Review of a minibinder against a Motilimonas UPF0231 family protein

The starting design was an 80-residue minibinder that laid two helices and their connecting loop against a UPF0231 family protein from Motilimonas.

Starting design: NKIKKIKIKIKIKMLIRLIYQLKSQRKRLEKMNEYYKKLAKSKKAQEVLKEIQEENQYTYNKKKKRIKILIILIIILLLQ

Target: MEFEFKRDMFGDTVKAQFSMGHEAVGAWLEQECVNQPERVTRLLKQIKLLQANELEQLELLGAEYSLFLNQEEAKVIANHLLHQVEDELEPDFHLYQDESMAMSGLEDFQVMLESFQQFASKG

Computed backbone of the complex, before any changes:
């Protein structure tokens, strides 16, 4: 998973560019973590609890994307896919899942969040 | 009137999509509430999971408000 963070000319907007197959992580990060430094700090602490085997999994609901962490991996899933996956009557979602879902190792996700935290603290 | 009908149709499609998302999110909240003690092995982890559930409830309530506002907008459009 490759990523880059940029600010606009006025420093008000953060854009998160991710490698192909991880675009959903960028969309989630922009919606849920930009201007929310306490959320990033809490997530990093929660990841440490997962790594220490004190917590098995967690789910954080977002506006358009939701985050699912366990001890080994991170998933970002678009909310419109969540209701369709739970509804077994619609099996043909594979055609457009690449931009609506992303998965990474928990450590890779942790490194990304740490990098974003450093970027956001520099102003 | 064609433009008005198209606007209402788009808003109704959005409303249906949001209602399905709300039902799915409610099911996940209920599932998390049932299993949070099983998912956490320490009291510290249980407190963190409770904070996450409170944050998730807030997100759910915001989406519920958005659905209510959208319903009101559709009614206003129909009364015009």
């Amino acid at each position: 998973m490759e990523f880059e963070f940029k600010r606009d000319m006025f420093g008000d907007t953060v854009k998160a560019q991710f490698s192909m197959g991880h675009e959903a992580v960028g969309a989630w990060l922009e919606q849920e973590c930009v201007n929310q430094p306490e959320r990033v700090t809490r997530l990093l602490k929660q990841i440490k609890l997962l790594q220490a085997n004190e917590l098995e999994q967690l789910e954080l609901l977002g506006a358009e994307y939701s985050l699912f962490l366990n001890q080994e991996e991170a998933k970002v899933i678009a909310n419109h896919l969540l209701h369709q996956v739970e509804d077994e009557l619609e099996p043909d979602f594979h055609l457009y899942q690449d931009e609506s879902m992303a998965m990474s190792g928990l450590e890779d996700f942790q490194v990304m969040l740490e990098s974003f935290q450093q970027f956001a603290s520099k102003g | 009137n064609k433009i008005k009908k198209i606007k209402i149709k788009i808003k109704i499609k959005m409303l249906i999509r949001l209602i399905y998302q709300l039902k799915s999110q409610r099911k996940r909240l209920e599932k998390m509430n049932e299993y949070y003690k099983k998912l956490a092995k320490s009291k510290k982890a249980q407190e963190v999971l409770k904070e996450i559930q409170e944050e998730n409830q807030y997100t759910y309530n915001k989406k519920k408000k958005r659905i209510k506002i959208l319903i009101i907008l559709i009614i206003i459009l129909l009364l015009q």

Helices 1 and 2 converged on the target strand running from Gln57 to Leu61, while the loop met target Glu54 and Glu56. Binder Arg28 formed salt bridges with target Glu59 and Glu86, and binder Glu55 with target Arg39 and Arg42. Below, residues belong to the binder unless labelled as the target's.

All structures and effects came from computed predictions and comparisons between them, and none was measured. Each step altered the parent sequence, meaning the best design so far, and only improvements were carried forward.

1. Next to the parent sequence, the p.Ile52Phe variant was predicted to bind far worse. Ile52, on helix 2, had rested against target Gln46 and Leu58; with phenylalanine there, the binder could not be placed reliably. The ring was probably too bulky for this space between a target helix and strand.

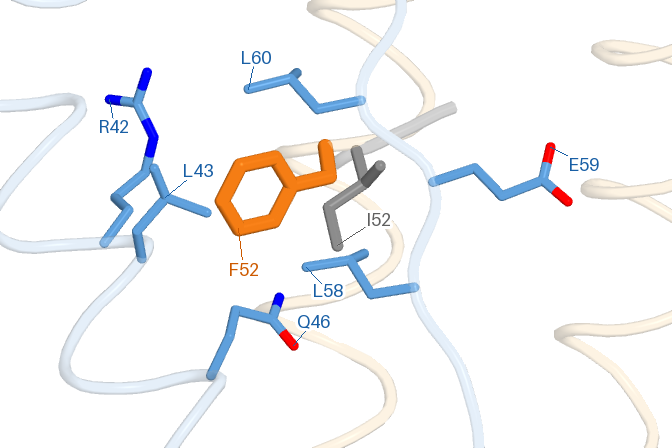
The p.Ile52Phe change near target Gln46 and Leu58, with the old side chain gray, the new one orange and target residues blue. Only one of the repeated predictions is pictured each time, with dashes for its possible hydrogen bonds; the description keeps to bonds found in a majority of the models.

2. In the p.Lys27Asp + p.Asn56Phe mutant, modelled binding was greatly diminished, with no dependable arrangement of the complex. Lys27 had only grazed target Glu86, whereas Asn56 had hydrogen-bonded to the backbone of target Glu59 and Leu61. Phenylalanine cannot supply those bonds, a plausible cause, although neither change was tested alone.

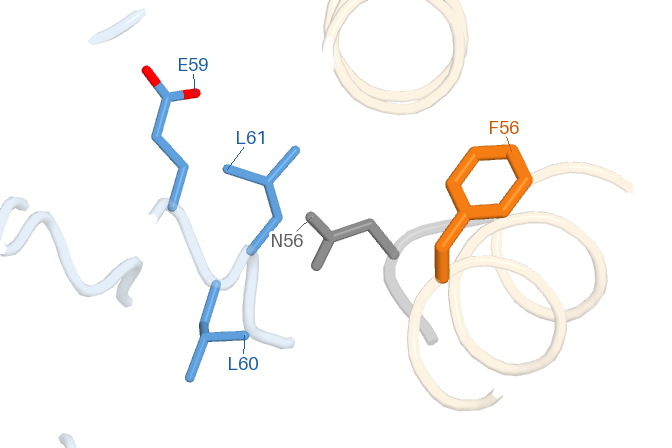
The p.Asn56Phe change beside target Glu59, Leu60 and Leu61.

3. After p.Ala40Trp + p.Ser42Ala, the binder showed a large loss in predicted affinity, and its placement became uncertain. In the parent loop, Ala40 had brushed target Glu54 and Leu55, and Ser42 had hydrogen-bonded to that glutamate. Crowding by tryptophan, loss of the hydroxyl, or both may have been responsible.

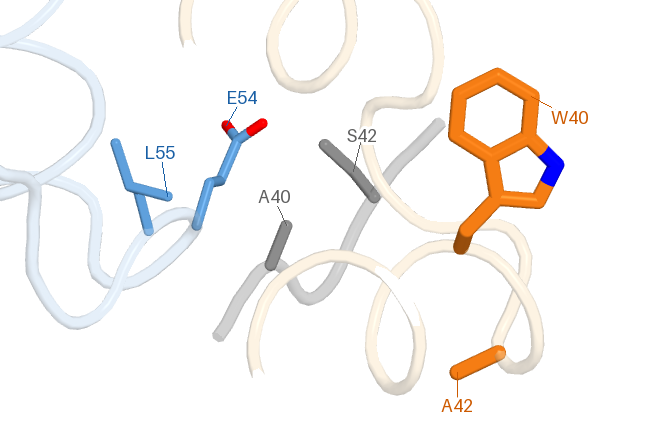
The p.Ala40Trp + p.Ser42Ala variant laid onto the parent's pose, with target Glu54 and Leu55.

4. What p.Glu55Gln did to computed binding was leave it about as it was. Glu55 had paired with target Arg39 and Arg42 and leaned on target Leu60; neutral glutamine scarcely reached them. These salt bridges apparently added little net benefit, as is common where water competes for the charges.

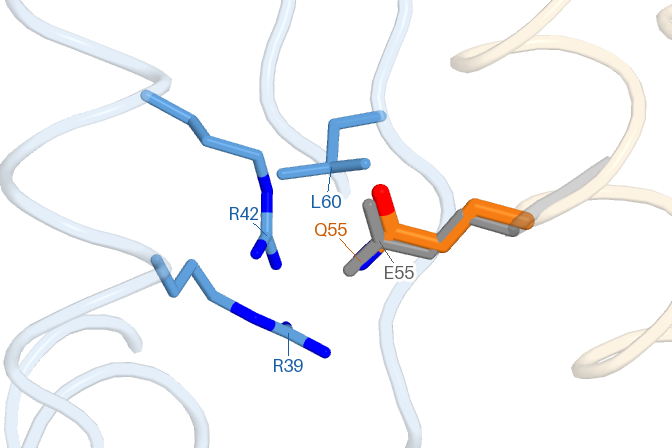
The p.Glu55Gln change with target Arg39, Arg42 and Leu60.

5. With p.Leu39Phe in place, predicted binding was about the same as for the parent sequence. At the end of helix 1, position 39 lost its backbone hydrogen bond to target Glu56 and its contact with target Gln57. Tyr35 now met that glutamine instead, perhaps compensating.

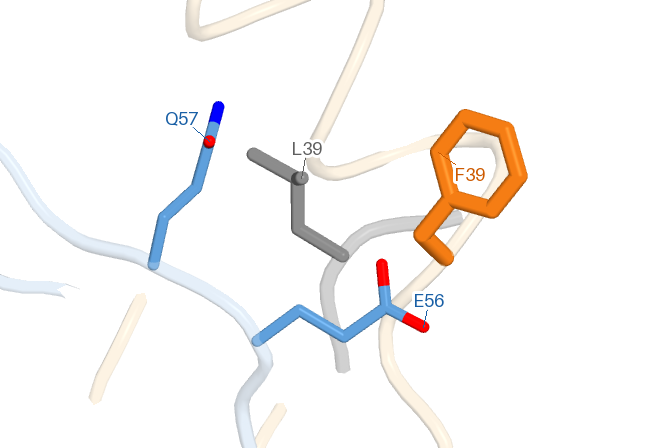
The p.Leu39Phe change beside target Glu56 and Gln57.

6. Computationally, the binder carrying p.Met32Leu + p.Asn56Leu bound very unfavorably compared with the parent sequence and found no convincing position. Met32 had lain against target Glu59. Leucine roughly matches asparagine in size but lacks its amide, again suggesting that the bonds from Asn56 to the target backbone mattered, though position 32 could share the blame.

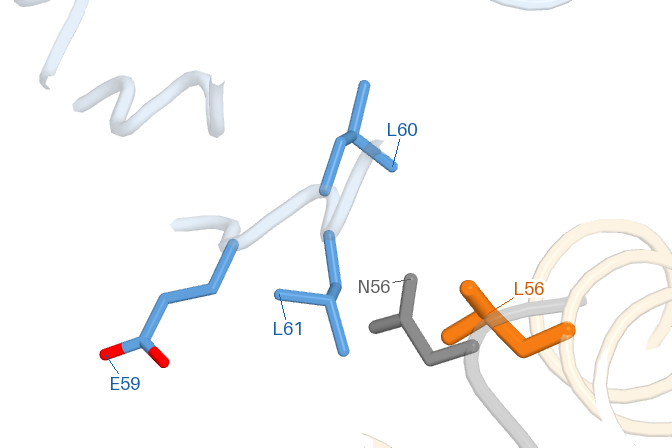
The p.Asn56Leu change along target Glu59, Leu60 and Leu61.

7. Next to the parent sequence, the p.Ile52Thr + p.Lys63Leu variant was expected to bind about equally well. Threonine, branched like isoleucine, stayed against target Leu58 and hydrogen-bonded to target Gln46. Position 63 lost its bond to the backbone of target Ala63, while Gln21 and Gln25 gained bonds to the same target loop, possibly offsetting this.

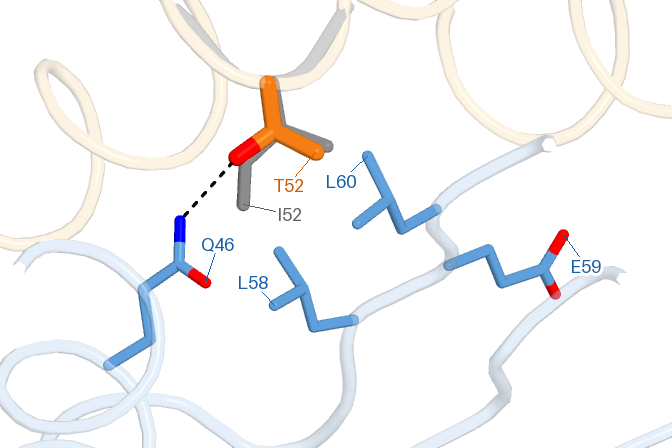
The p.Ile52Thr change with target Gln46 and Leu58.

8. In the p.Ser24Thr + p.Lys41His mutant, predicted binding was enhanced, and this became the parent sequence. Thr24, on helix 1, gave up serine's hydrogen bond to target Glu86 but touched target Leu82 as well as His83. In the loop, His41 kept the backbone bond to target Glu54 and replaced a salt bridge to target Glu56 with a hydrogen bond. Either threonine's extra methyl or the histidine could have supplied the gain.

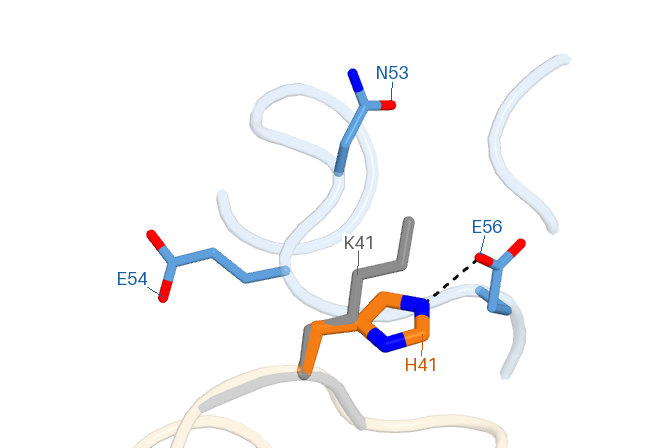
The p.Lys41His change near target Asn53, Glu54 and Glu56.

9. After p.Gln21His + p.Leu39Ala, the binder showed a loss in computed affinity relative to the new parent sequence. His21 kept glutamine's contact with target His80 but lost target Asn79. Ala39 retained the backbone bond to target Glu56, without leucine's packing against target Glu56 and Gln57. Either loss could have contributed.

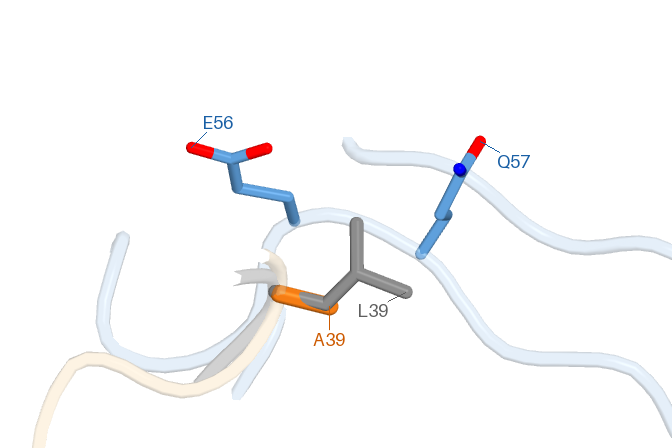
The p.Leu39Ala change with target Glu56 and Gln57.

10. What p.Gln21Lys did to modelled binding was weaken it. Like histidine, lysine at this helix 1 position reached target His80 but no longer target Asn79. Since this change came alone, it suggested that a neutral amide suited that polar patch better than a long, positively charged side chain.

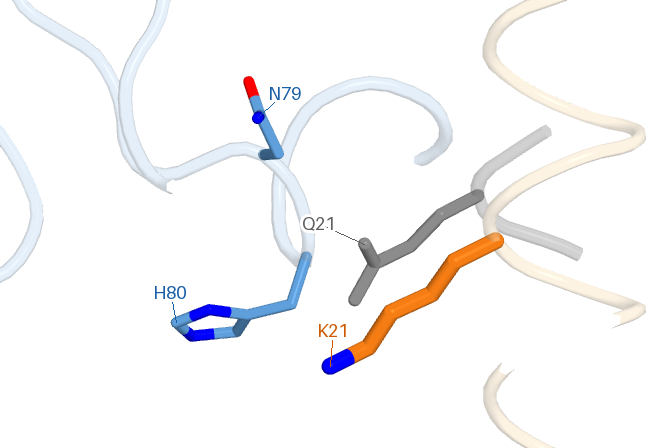
The p.Gln21Lys change beside target Asn79 and His80.

11. With p.Ile52Val in place, expected binding roughly matched that of the parent sequence. The shorter valine let go of target Gln46 while remaining against target Leu58. Together with the threonine and phenylalanine results, this implied that the site tolerated a smaller branched residue more readily than added bulk.

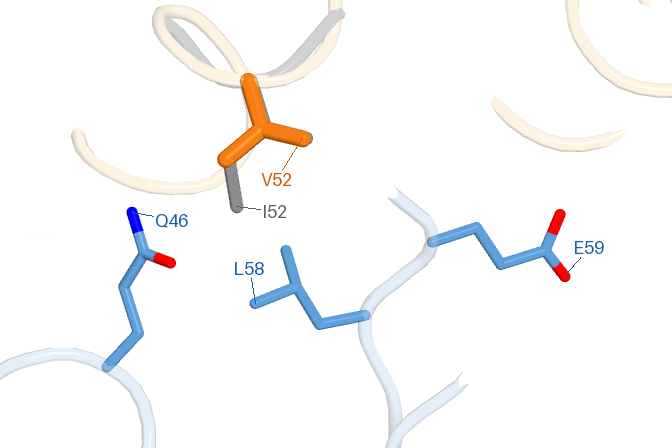
The p.Ile52Val change near target Gln46, Leu58 and Glu59.

12. Computationally, the binder carrying p.Leu49Phe bound comparably to the parent sequence. Binder Leu49, on helix 2, had sat against target Leu55, whereas phenylalanine only skimmed target Leu55 and Gln57. Met32 and Lys63 picked up contacts along the target strand, but the ring itself seemed to find little surface to cover.

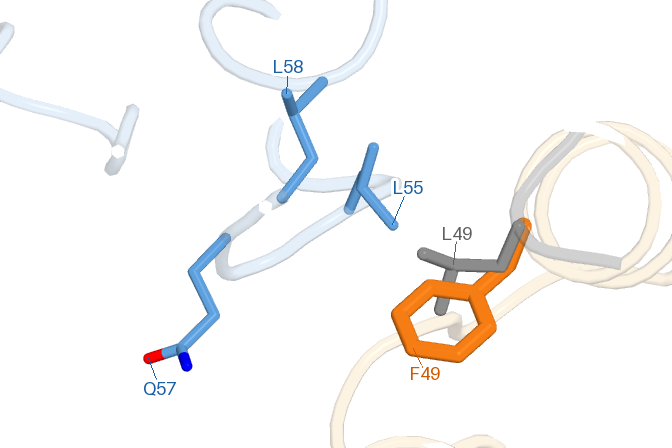
The p.Leu49Phe change with target Leu55, Gln57 and Leu58.

13. Next to the parent sequence, the p.Gln25Phe variant was predicted to bind better, and it was carried forward. Gln25, on helix 1, had contacted target Leu61; phenylalanine kept this and extended to target Asn79 and Leu82. The ring probably covered a largely nonpolar patch between strand and helix. Thr59 also gained a hydrogen bond to the backbone of target Leu61 and contact with target Gly62.

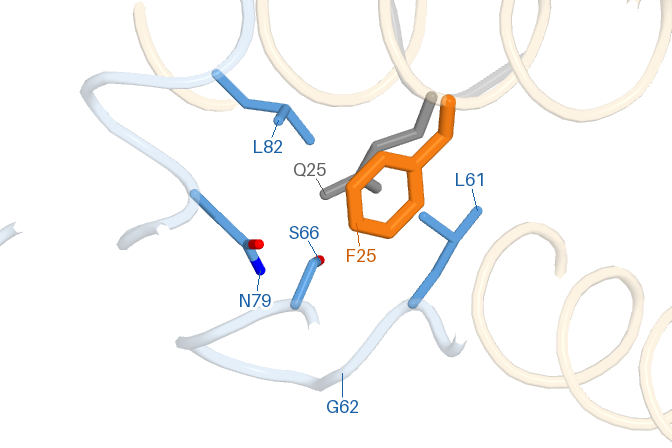
The p.Gln25Phe change among target Leu61, Asn79 and Leu82.

14. In the p.Thr24Tyr + p.Arg28His mutant, computed binding was preserved. Tyr24 maintained contact with target Leu82 and added target Glu86. His28 lacked arginine's salt bridges to target Glu59 and Glu86, but hydrogen-bonded to the former and touched target Leu61. Either the bridges were dispensable or the new contacts made up for them.

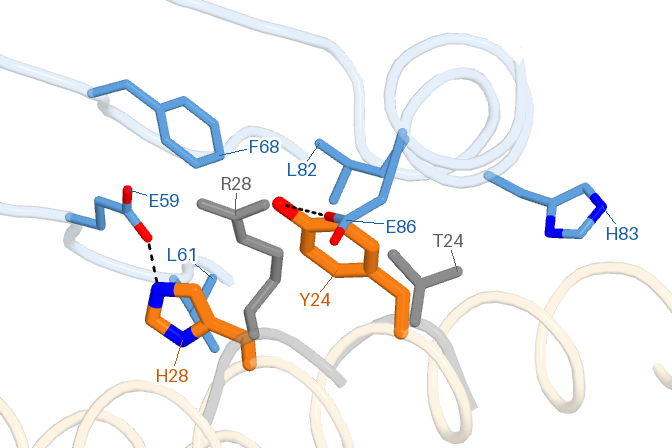
The p.Thr24Tyr + p.Arg28His changes with target Glu59, Leu61, Leu82 and Glu86.

15. After p.Gln21Met + p.Glu54Lys, the binder showed a loss in predicted affinity. Methionine met target Asn79 as glutamine had, and binder position 54 made no lasting contact in either form, so the direct contacts did not explain the result. Elsewhere, Glu55 lost its bridge to target Arg42 and Thr59 its bond to target Leu61, although Lys27 gained a bridge to target Glu86.

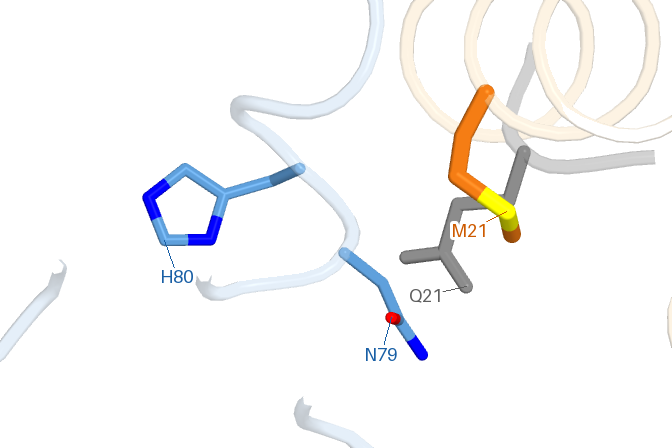
The p.Gln21Met change near target Asn79 and His80.

16. What p.Phe25Thr did to modelled binding was weaken it. The small, polar threonine hardly reached target Leu61 and lost target Asn79 and Leu82 altogether. This supported the inference that position 25 needed enough nonpolar bulk to span the patch.

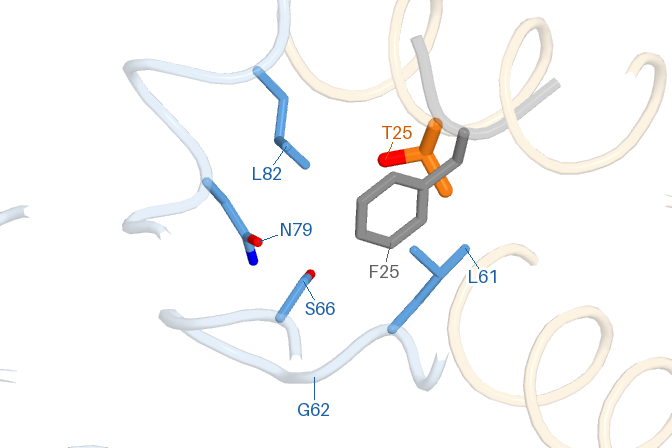
The p.Phe25Thr change with target Leu61, Asn79 and Leu82.

17. With p.Leu39Ile + p.Lys44Glu in place, predicted binding was about the same as for the parent sequence. Isoleucine reproduced leucine's backbone bond and its packing with target Glu56 and Gln57. Glu44, on helix 2, still lay against target Leu49, and bringing its negative charge near target Glu54 carried no evident net cost.

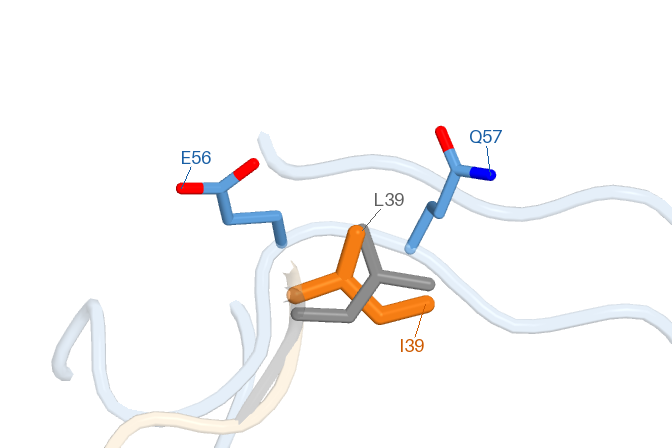
The p.Leu39Ile change beside target Glu56 and Gln57.

18. Computationally, the binder carrying p.Met32His bound comparably to the parent sequence. Histidine kept only a trace of methionine's contact with target Glu59, while Arg28 gained contact with target Phe68, and Ala45 with target Leu55. The methionine thus appeared replaceable.

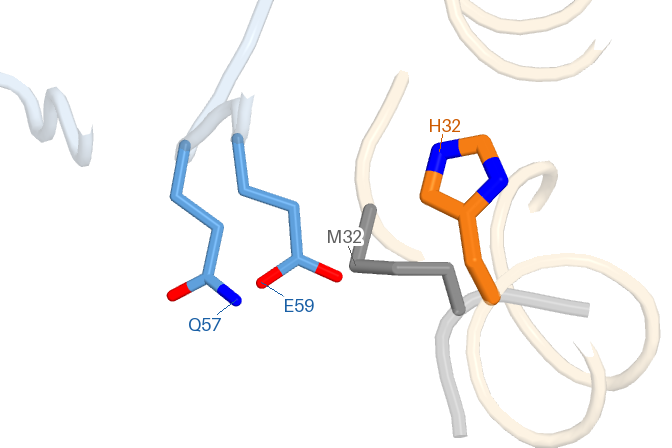
The p.Met32His change near target Gln57 and Glu59.

19. Next to the parent sequence, the p.Phe25Leu + p.Lys63Asp variant was expected to bind worse. Leucine held target Leu61 but fell short of target Asn79 and Leu82, and Asp63 lost lysine's bond to the backbone of target Ala63. The reduced coverage fitted the earlier results at position 25, though the charge reversal may also have contributed.

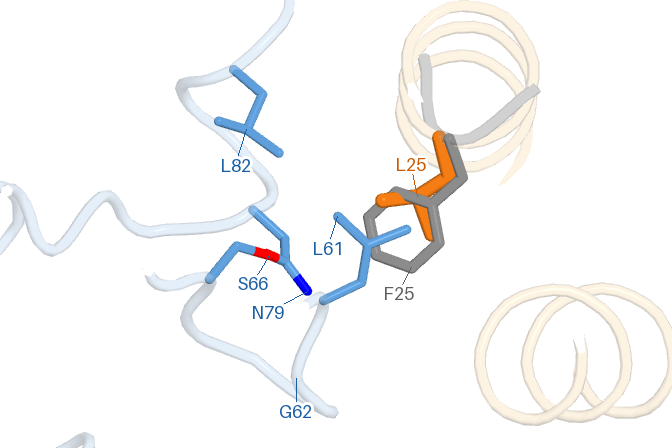
The p.Phe25Leu change among target Leu61, Asn79 and Leu82.

The best design came from step 13 and carried p.Ser24Thr + p.Gln25Phe + p.Lys41His. It was predicted to bind far better than the starting design, with a confidently modelled interface.

Final design: NKIKKIKIKIKIKMLIRLIYQLKTFRKRLEKMNEYYKKLAHSKKAQEVLKEIQEENQYTYNKKKKRIKILIILIIILLLQ

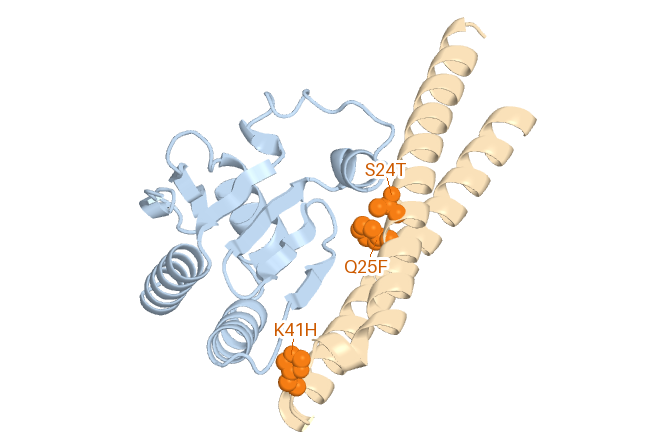
The whole final complex, with the target pale blue, the binder pale orange and side chains differing from the start as orange spheres.

The predictions favored a binder built around target Leu61 and its strand. On helix 1, they preferred phenylalanine at 25, reaching across to target Asn79 and Leu82, with glutamine beside it at 21. On helix 2, they favored a compact branched residue at 52 against target Leu58, and apparently asparagine at 56 to bond with the strand's backbone, though that evidence came from paired changes. Thr24 and His41 helped as a pair.

The salt bridges from positions 28 and 55 appeared negotiable, and positions 32, 39, 44 and 49 each accepted a substitute. The predictions argued most strongly against a bulky ring at 52, variants with a hydrophobic residue at 56, and tryptophan at 40 combined with alanine at 42. They also advised against shrinking Phe25 or replacing Gln21.